# Nanobody substitutions at the surface of an Acinetobacter DUF3060 protein

A lone tyrosine was the only aromatic residue in an otherwise proline-rich site on the target, a DUF3060 domain-containing protein from an unclassified Acinetobacter. The binder was a nanobody of 121 residues. All structures and binding outcomes described here were computational predictions, and none was measured.

Target sequence: MTHSQIIISSPDTVASYDCAGRSVNIPAPDSRITLKGSCPMITIAGPNTTVYVESVNKINIYGPNSKVYYQKSTHPSRQVSINAVGPGSAAYKR

Starting nanobody: QVQLVESGGGLVQAGDSLRLSCAASGLGVPIIMMGWFRQAPGREREFVASIFGDGGYIYGTDSVKGRFAISRDNAKNTMYLQMNSLKPEDTAVYYCAAMVRLSPNYADMYWGQGTQVTVSS

Residues were numbered sequentially along each chain, not by an antibody scheme, and every substitution was in the nanobody. In the starting model, framework residues Phe37 and Trp111 met target Tyr62, as did Met109 of CDR3. CDR1 touched target Pro27 and Ala45, CDR2 covered the loops bearing target Pro11, Pro29 and Pro47, and CDR3 ran alongside target Gln5, Ile7 and Asn25. Each mutant was made from the best design so far and compared with it.

(1) The first mutant combined p.Ile32Arg in CDR1 with p.Tyr57Thr and p.Tyr59Phe in CDR2. It scored far below the starting design, and no reliable complex could be modelled. Ile32 had rested on target Pro27, Tyr59 on target Pro47, and Tyr57 on target Pro11 and Pro29 while hydrogen-bonding to target Asp12. Threonine may have been too short to replace that tyrosine, although the three effects could not be separated.

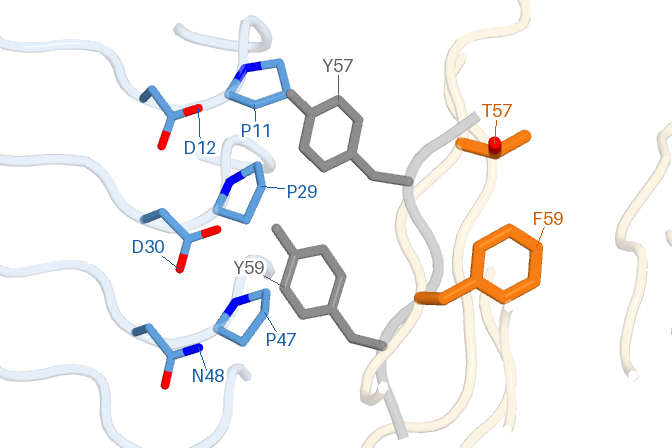
Substitutions p.Tyr59Phe and p.Tyr57Thr near target Pro11, Asp12, Pro29 and Pro47, with old side chains gray, new ones orange and target residues blue. Here and below, any dashes link polar atoms that lie close in one sampled model; only those that persist from model to model count as bonds in the text.

(2) Together, p.Phe52Tyr and p.Tyr57Arg in CDR2 and p.Val100Ile and p.Asn105Asp in CDR3 were predicted to be harmless, with no clear gain. Tyr52 kept the ring contacts with target Pro11, Pro27 and Pro29 and hydrogen-bonded to the backbone of target Ser9. Arg57 formed salt bridges with target Asp12 and Asp30 but left Pro29. Asp105 preserved a backbone hydrogen bond to target Gln5, position 100 made no stable contact, and nanobody Ala107 lost target Ile7. Gains and losses may have cancelled.

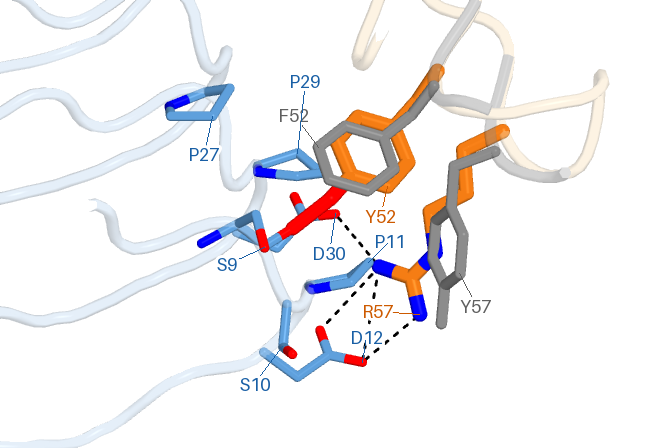
Substitutions p.Phe52Tyr and p.Tyr57Arg beside target Ser9, Pro11, Asp12, Pro27 and Asp30.

(3) With p.Phe52Tyr and p.Asp54Ser in CDR2 and p.Tyr106Ser in CDR3, the modelled interface was about as good as before. This time Tyr52 lay against target Pro27, Gly46 and Pro47 and hydrogen-bonded to the backbone of target Ala45. Position 54 stayed free of the target. Ser106 only grazed target Gln5, where the tyrosine had packed, suggesting that this ring was dispensable.

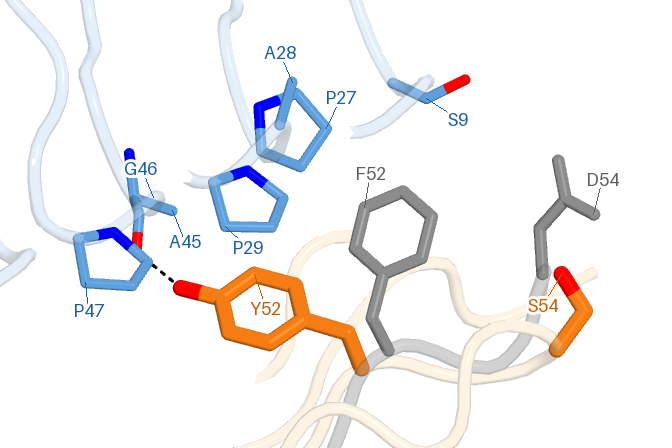
Substitutions p.Phe52Tyr and p.Asp54Ser with target Pro27, Ala45, Gly46 and Pro47.

(4) A mutant carrying p.Phe52Lys in CDR2 and p.Met99His, p.Tyr106Ser and p.Asp108Tyr in CDR3 gave a large predicted loss. Its placement on the target was uncertain. Phe52 and Met99 had both covered target Pro27, whereas Asp108 had hardly reached target Asn25. Putting charged or polar groups over that nonpolar proline was a plausible cause.

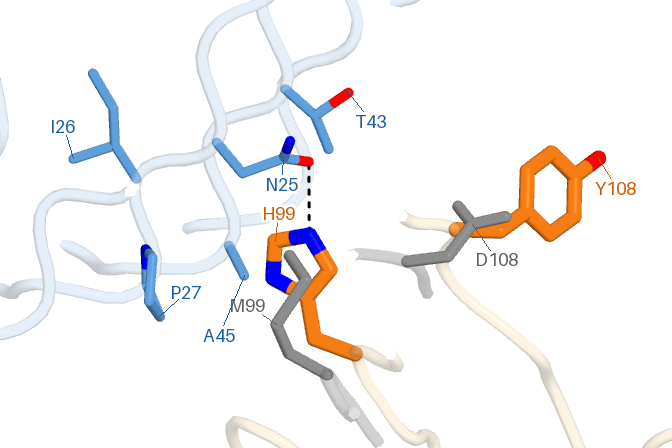
Substitutions p.Met99His and p.Asp108Tyr near target Asn25, Pro27 and Thr43.

(5) The combination of p.Phe52Gln in CDR2 with p.Met99Gln and p.Tyr106Leu in CDR3 was expected to reduce affinity. Gln52 hydrogen-bonded to the backbone of target Ser9 but gave up the proline contacts. Gln99 stayed on target Pro27 and hydrogen-bonded to target Asn25, while Leu106 still met target Gln5. The new hydrogen bonds apparently did not make up for the lost aromatic packing. The starting design remained the best so far.

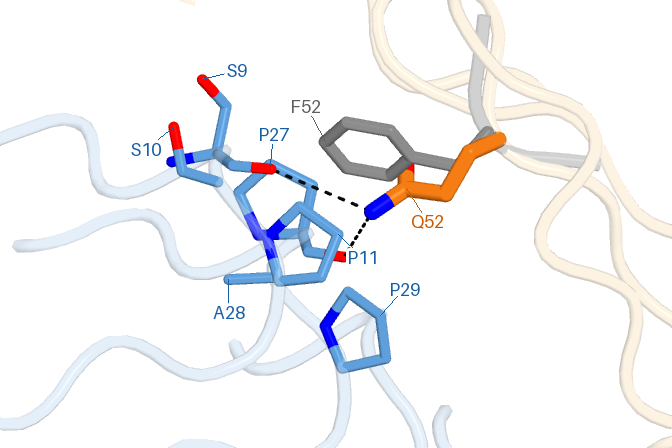
Substitution p.Phe52Gln among target Ser9, Pro11, Pro27 and Pro29.

(6) Substitutions p.Met33Phe in CDR1, p.Tyr59Gln in CDR2, and p.Arg101Phe and p.Asn105Ser in CDR3 were jointly predicted to be helpful. Phe33, Gln59 and Phe101 kept their predecessors' target partners, Ala45, Pro47 and Ile7 respectively. Ser105 retained the backbone bond to target Gln5 and also touched Ser4. Nanobody Phe52 gained target Ala28, while Ala107 lost target Ile7. Phenyl rings plausibly suited the nonpolar alanine and isoleucine, but no single change could be credited. All four were carried forward.

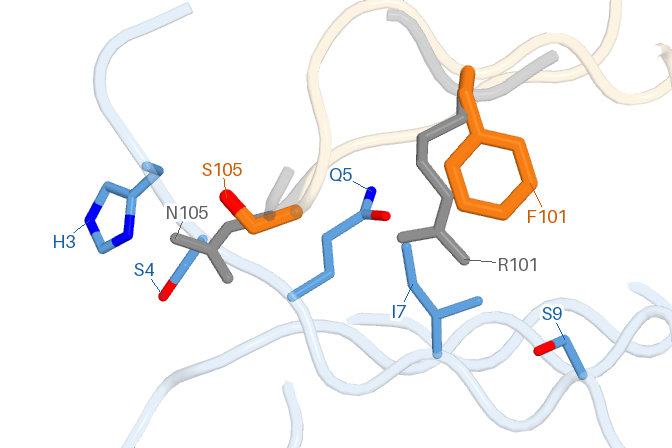
Substitutions p.Asn105Ser and p.Arg101Phe beside target Ser4, Gln5 and Ile7.

(7) Adding p.Ile32Leu in CDR1, p.Phe52Asp in CDR2, and p.Ser105Asp and p.Tyr106Ser in CDR3 made the modelled interface deteriorate sharply. Leu32 and Asp105 kept the existing contacts, and Ser106 merely brushed the target. Asp52, however, held none of the contacts with target Pro11, Pro27, Ala28 and Pro29, and nanobody Tyr57 also left target Pro11. A short carboxylate was probably a poor cover for this nonpolar patch.

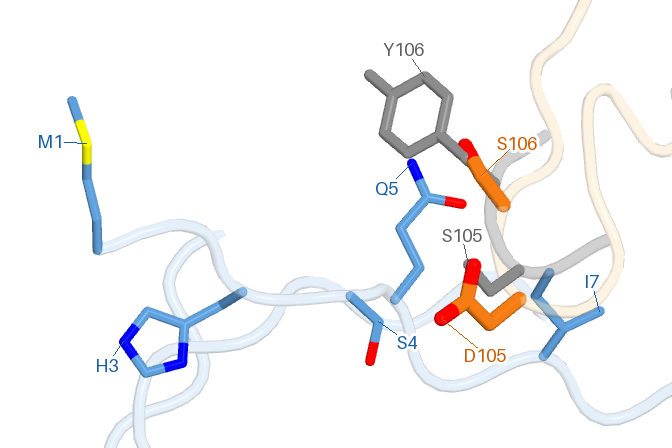
Substitutions p.Ser105Asp and p.Tyr106Ser near target His3, Ser4, Gln5 and Ile7.

(8) The mutant with p.Ile32Pro in CDR1 and p.Met99Phe and p.Tyr106Arg in CDR3 scored well below the best design so far. Pro32 no longer reached target Pro27. Phe99 added target Ile7 to its contacts with Asn25 and Pro27, and Arg106 lay against target His3 instead of Gln5. Proline may have constrained CDR1, or the rigid ring at position 99 may have fitted less well than methionine.

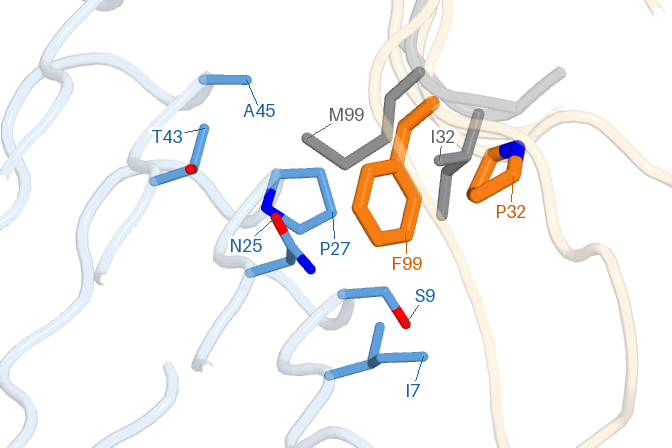
Substitutions p.Met99Phe and p.Ile32Pro with target Ile7, Asn25 and Pro27.

(9) Introducing p.Phe33Arg in CDR1 with p.Phe101Tyr and p.Ser105Val in CDR3 was predicted to be very harmful. The contacts did not explain this. Arg33 kept target Ala45, bonded to its backbone and reached target Pro27. Tyr101 stayed on target Ile7 and hydrogen-bonded to Ser9, and Val105 behaved like the serine. One possibility was the cost of burying a charge at position 33 without an acidic partner.

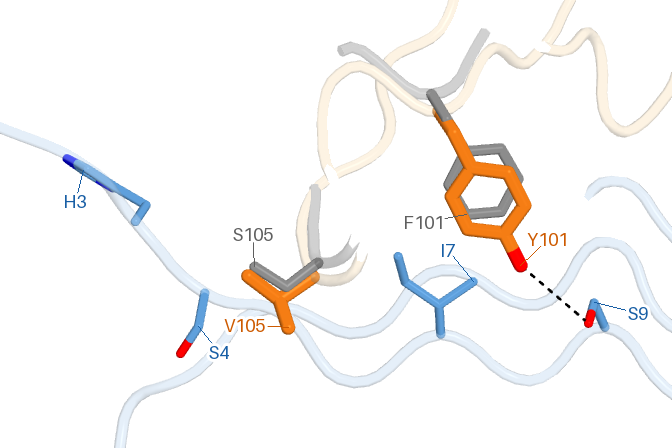
Substitutions p.Ser105Val and p.Phe101Tyr beside target Ser4, Ile7 and Ser9.

(10) A large predicted loss followed p.Ile32Val and p.Phe33Leu in CDR1 together with p.Leu102Tyr in CDR3. No dependable binding geometry emerged. Ile32 and Phe33 had rested on target Pro27 and Ala45, while Leu102 had made no lasting contact. Shrinking both CDR1 side chains may have left that surface poorly covered.

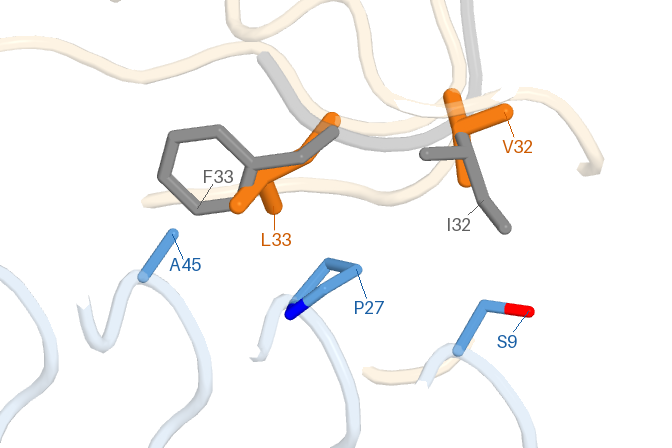
Substitutions p.Phe33Leu and p.Ile32Val near target Ser9, Pro27 and Ala45.

(11) The set of p.Ile32Val in CDR1, p.Phe52Met in CDR2, and p.Leu102Phe and p.Tyr106Val in CDR3 was expected to reduce affinity greatly. Val32 still reached target Pro27, Phe102 remained out of contact, and Val106 met target Thr2 instead of Gln5. Met52 only skimmed target Pro27 and Pro29. Hydrophobicity alone therefore seemed insufficient there, perhaps because proline rings stack well against a flat aromatic face.

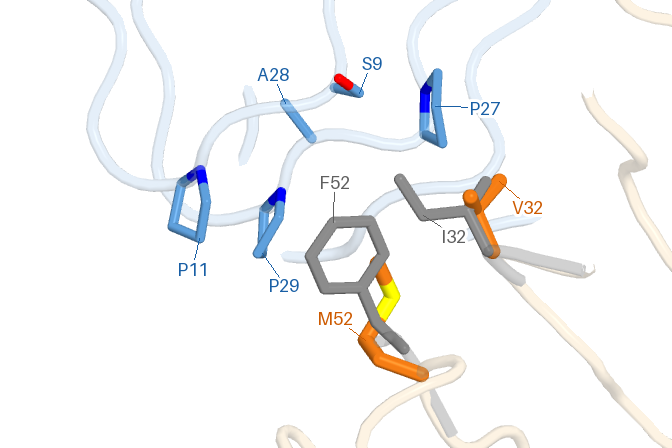
Substitutions p.Phe52Met and p.Ile32Val with target Pro11, Pro27, Ala28 and Pro29.

(12) With p.Ile32Leu in CDR1, p.Tyr57Arg in CDR2 and p.Tyr106Ser in CDR3, the modelled interface improved. Arg57 formed salt bridges with target Asp12 and Asp30 while keeping the tyrosine's packing on Pro11 and Pro29. Leu32 shifted from target Pro27 to Ser9, and Ser106 made only glancing contacts. Nanobody Phe33 gained target Pro27, Gln59 hydrogen-bonded to target Asn48, and Ser105 lost target Ser4. Arginine's long stem and charged tip appeared to suit prolines flanked by acids, although mutant 2 had carried it without a gain. All three substitutions were retained.

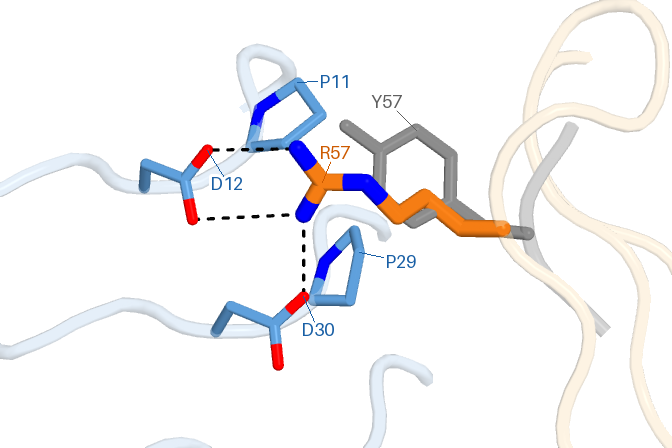
Substitution p.Tyr57Arg beside target Pro11, Asp12, Pro29 and Asp30.

(13) The mutant bearing p.Gly28Thr in CDR1, p.Ile58Thr in CDR2 and p.Pro104Arg in CDR3 scored about level with the best design so far. Positions 28 and 58 made no stable target contact before or after, and Arg104, like the proline, scarcely touched target Ile7. Their peripheral location probably accounted for the tolerance. None was kept.

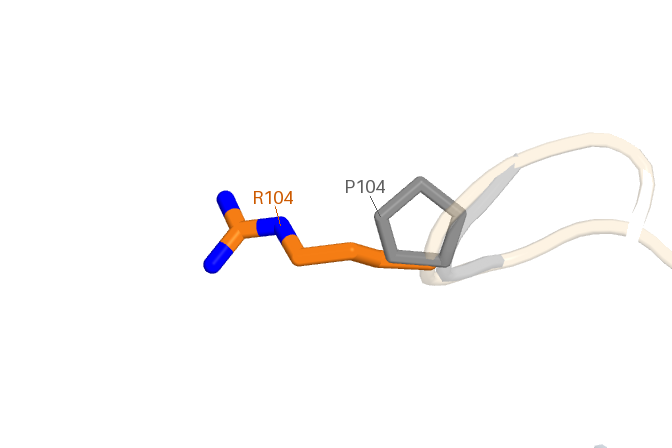
Substitution p.Pro104Arg, with no target residue close enough to be drawn.

(14) Combining p.Ser50Met and p.Gln59Tyr in CDR2 with p.Phe101Leu in CDR3 was predicted to be strongly harmful. Met50 packed against target Pro47, which serine had only grazed. Tyr59 traded target Asn48 and Pro64 for Pro29 and a hydrogen bond to Asp30, while nanobody Arg57 lost target Pro29. Leu101 barely reached target Ile7. Crowding in CDR2, thinner packing in CDR3, or both could have been responsible.

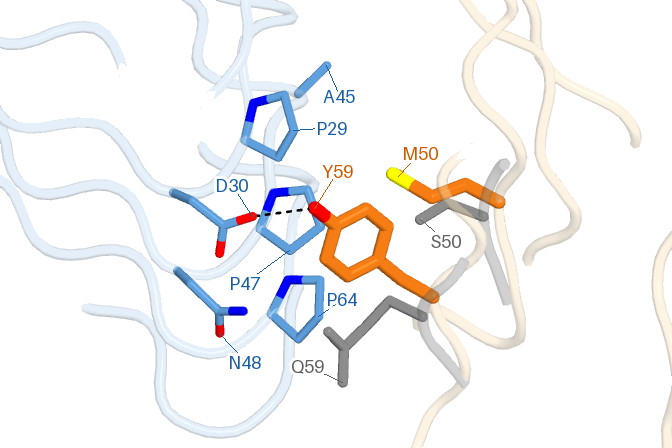
Substitutions p.Gln59Tyr and p.Ser50Met among target Pro29, Asp30, Pro47, Asn48 and Pro64.

(15) Substitutions p.Leu32Ile in CDR1 and p.Phe101Tyr and p.Ala107Pro in CDR3 gave a predicted loss. Ile32 touched target Ser9 and Pro27, and Tyr101 remained on target Ile7. Pro107 lost the backbone hydrogen bonds that alanine had made to target Gln5 and Asn25. Nanobody Ser105 and Gln59 also lost their hydrogen bonds, although Asp108 gained one to target Thr43. Proline lacks a backbone NH and may have disrupted the alignment of CDR3.

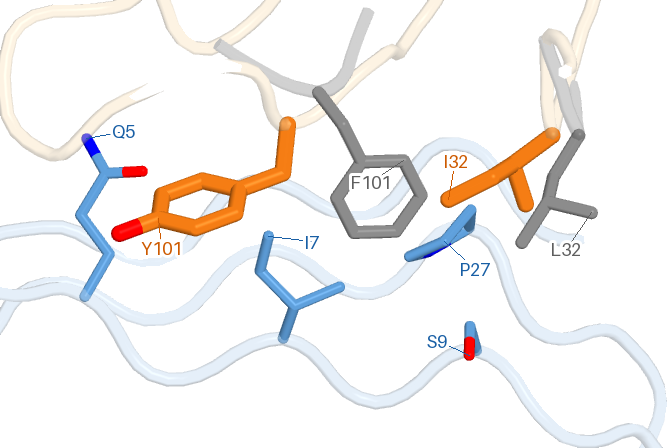
Substitutions p.Leu32Ile and p.Phe101Tyr near target Gln5, Ile7, Ser9 and Pro27.

(16) The modelled interface deteriorated with p.Phe33Met in CDR1, p.Phe52Tyr in CDR2 and p.Ser105Asn in CDR3. Met33 kept target Ala45 but not Pro27. Tyr52 bonded to the backbone of target Ser9 yet left Pro27 and Ala28, and Asn105 preserved the bond to target Gln5. Since tyrosine had been tolerated in mutants 2 and 3, the simultaneous withdrawal of two side chains from target Pro27 was a plausible explanation.

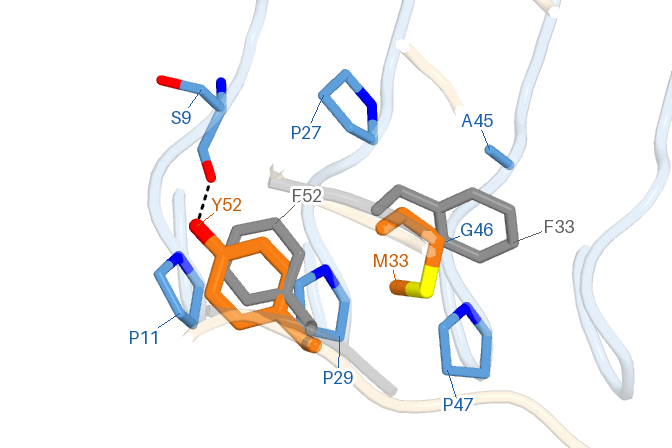
Substitutions p.Phe52Tyr and p.Phe33Met with target Ser9, Pro11, Pro27, Pro29 and Ala45.

(17) The mutant carrying p.Leu32Asp in CDR1, p.Arg57Trp in CDR2, and p.Ser105Arg and p.Ser106Gly in CDR3 scored far below the best design so far. It could not be placed with confidence. Tryptophan could not reproduce the salt bridges to target Asp12 and Asp30, and aspartate put a charge where Leu32 had met target Ser9. Glycine may also have loosened the backbone that paired with target Gln5.

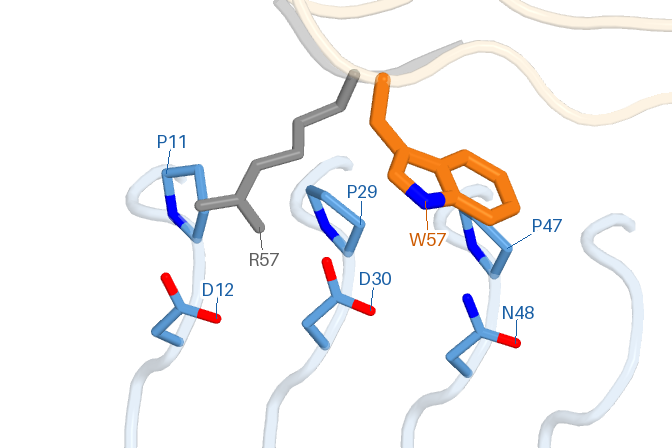
Substitution p.Arg57Trp, laid onto the earlier design's pose, near target Pro11, Asp12, Pro29 and Asp30.

Mutant 12 was the best design overall. It scored above the starting nanobody, with a moderately confident predicted interface, and carried p.Ile32Leu, p.Met33Phe, p.Tyr57Arg, p.Tyr59Gln, p.Arg101Phe, p.Asn105Ser and p.Tyr106Ser.

Final nanobody: QVQLVESGGGLVQAGDSLRLSCAASGLGVPILFMGWFRQAPGREREFVASIFGDGGRIQGTDSVKGRFAISRDNAKNTMYLQMNSLKPEDTAVYYCAAMVFLSPSSADMYWGQGTQVTVSS

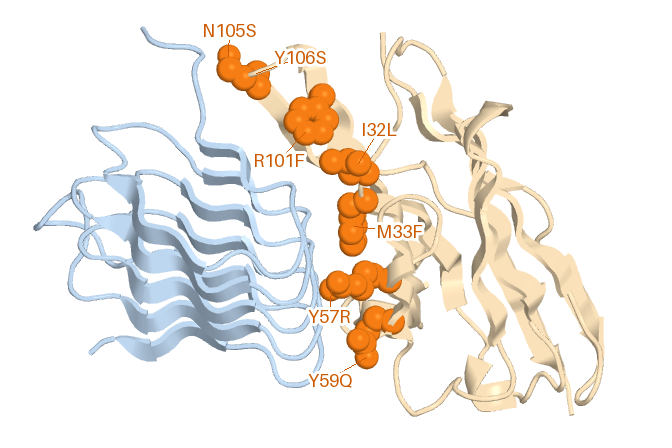
The whole final complex, with the target pale blue, the nanobody pale orange and side chains that differ from the start as orange spheres.

Because substitutions always came in groups, preferences at single positions were inferences. The predictions favored nonpolar cover for the target's prolines: an aromatic ring at nanobody position 52, preferably phenylalanine, over target Pro11, Pro27 and Pro29, supported by nanobody Phe33 on target Pro27 and Ala45 and Met99 on target Asn25 and Pro27. They also favored leucine or isoleucine at position 32, phenylalanine at 101 against target Ile7, arginine at 57 for target Asp12 and Asp30, and glutamine at 59 beside target Pro47 and Asn48.

Nanobody Ser105 and Ala107 held target Gln5 and Asn25 through backbone hydrogen bonds, and position 106 needed no large side chain. Nanobody Phe37, Met109 and Trp111 on target Tyr62, and Phe47 on target Pro64, completed the interface but were never varied. The predictions argued against non-aromatic residues at 52, charges at 32 or 33, proline at 32 or 107, and exchanging packing on the target's prolines for extra hydrogen bonds.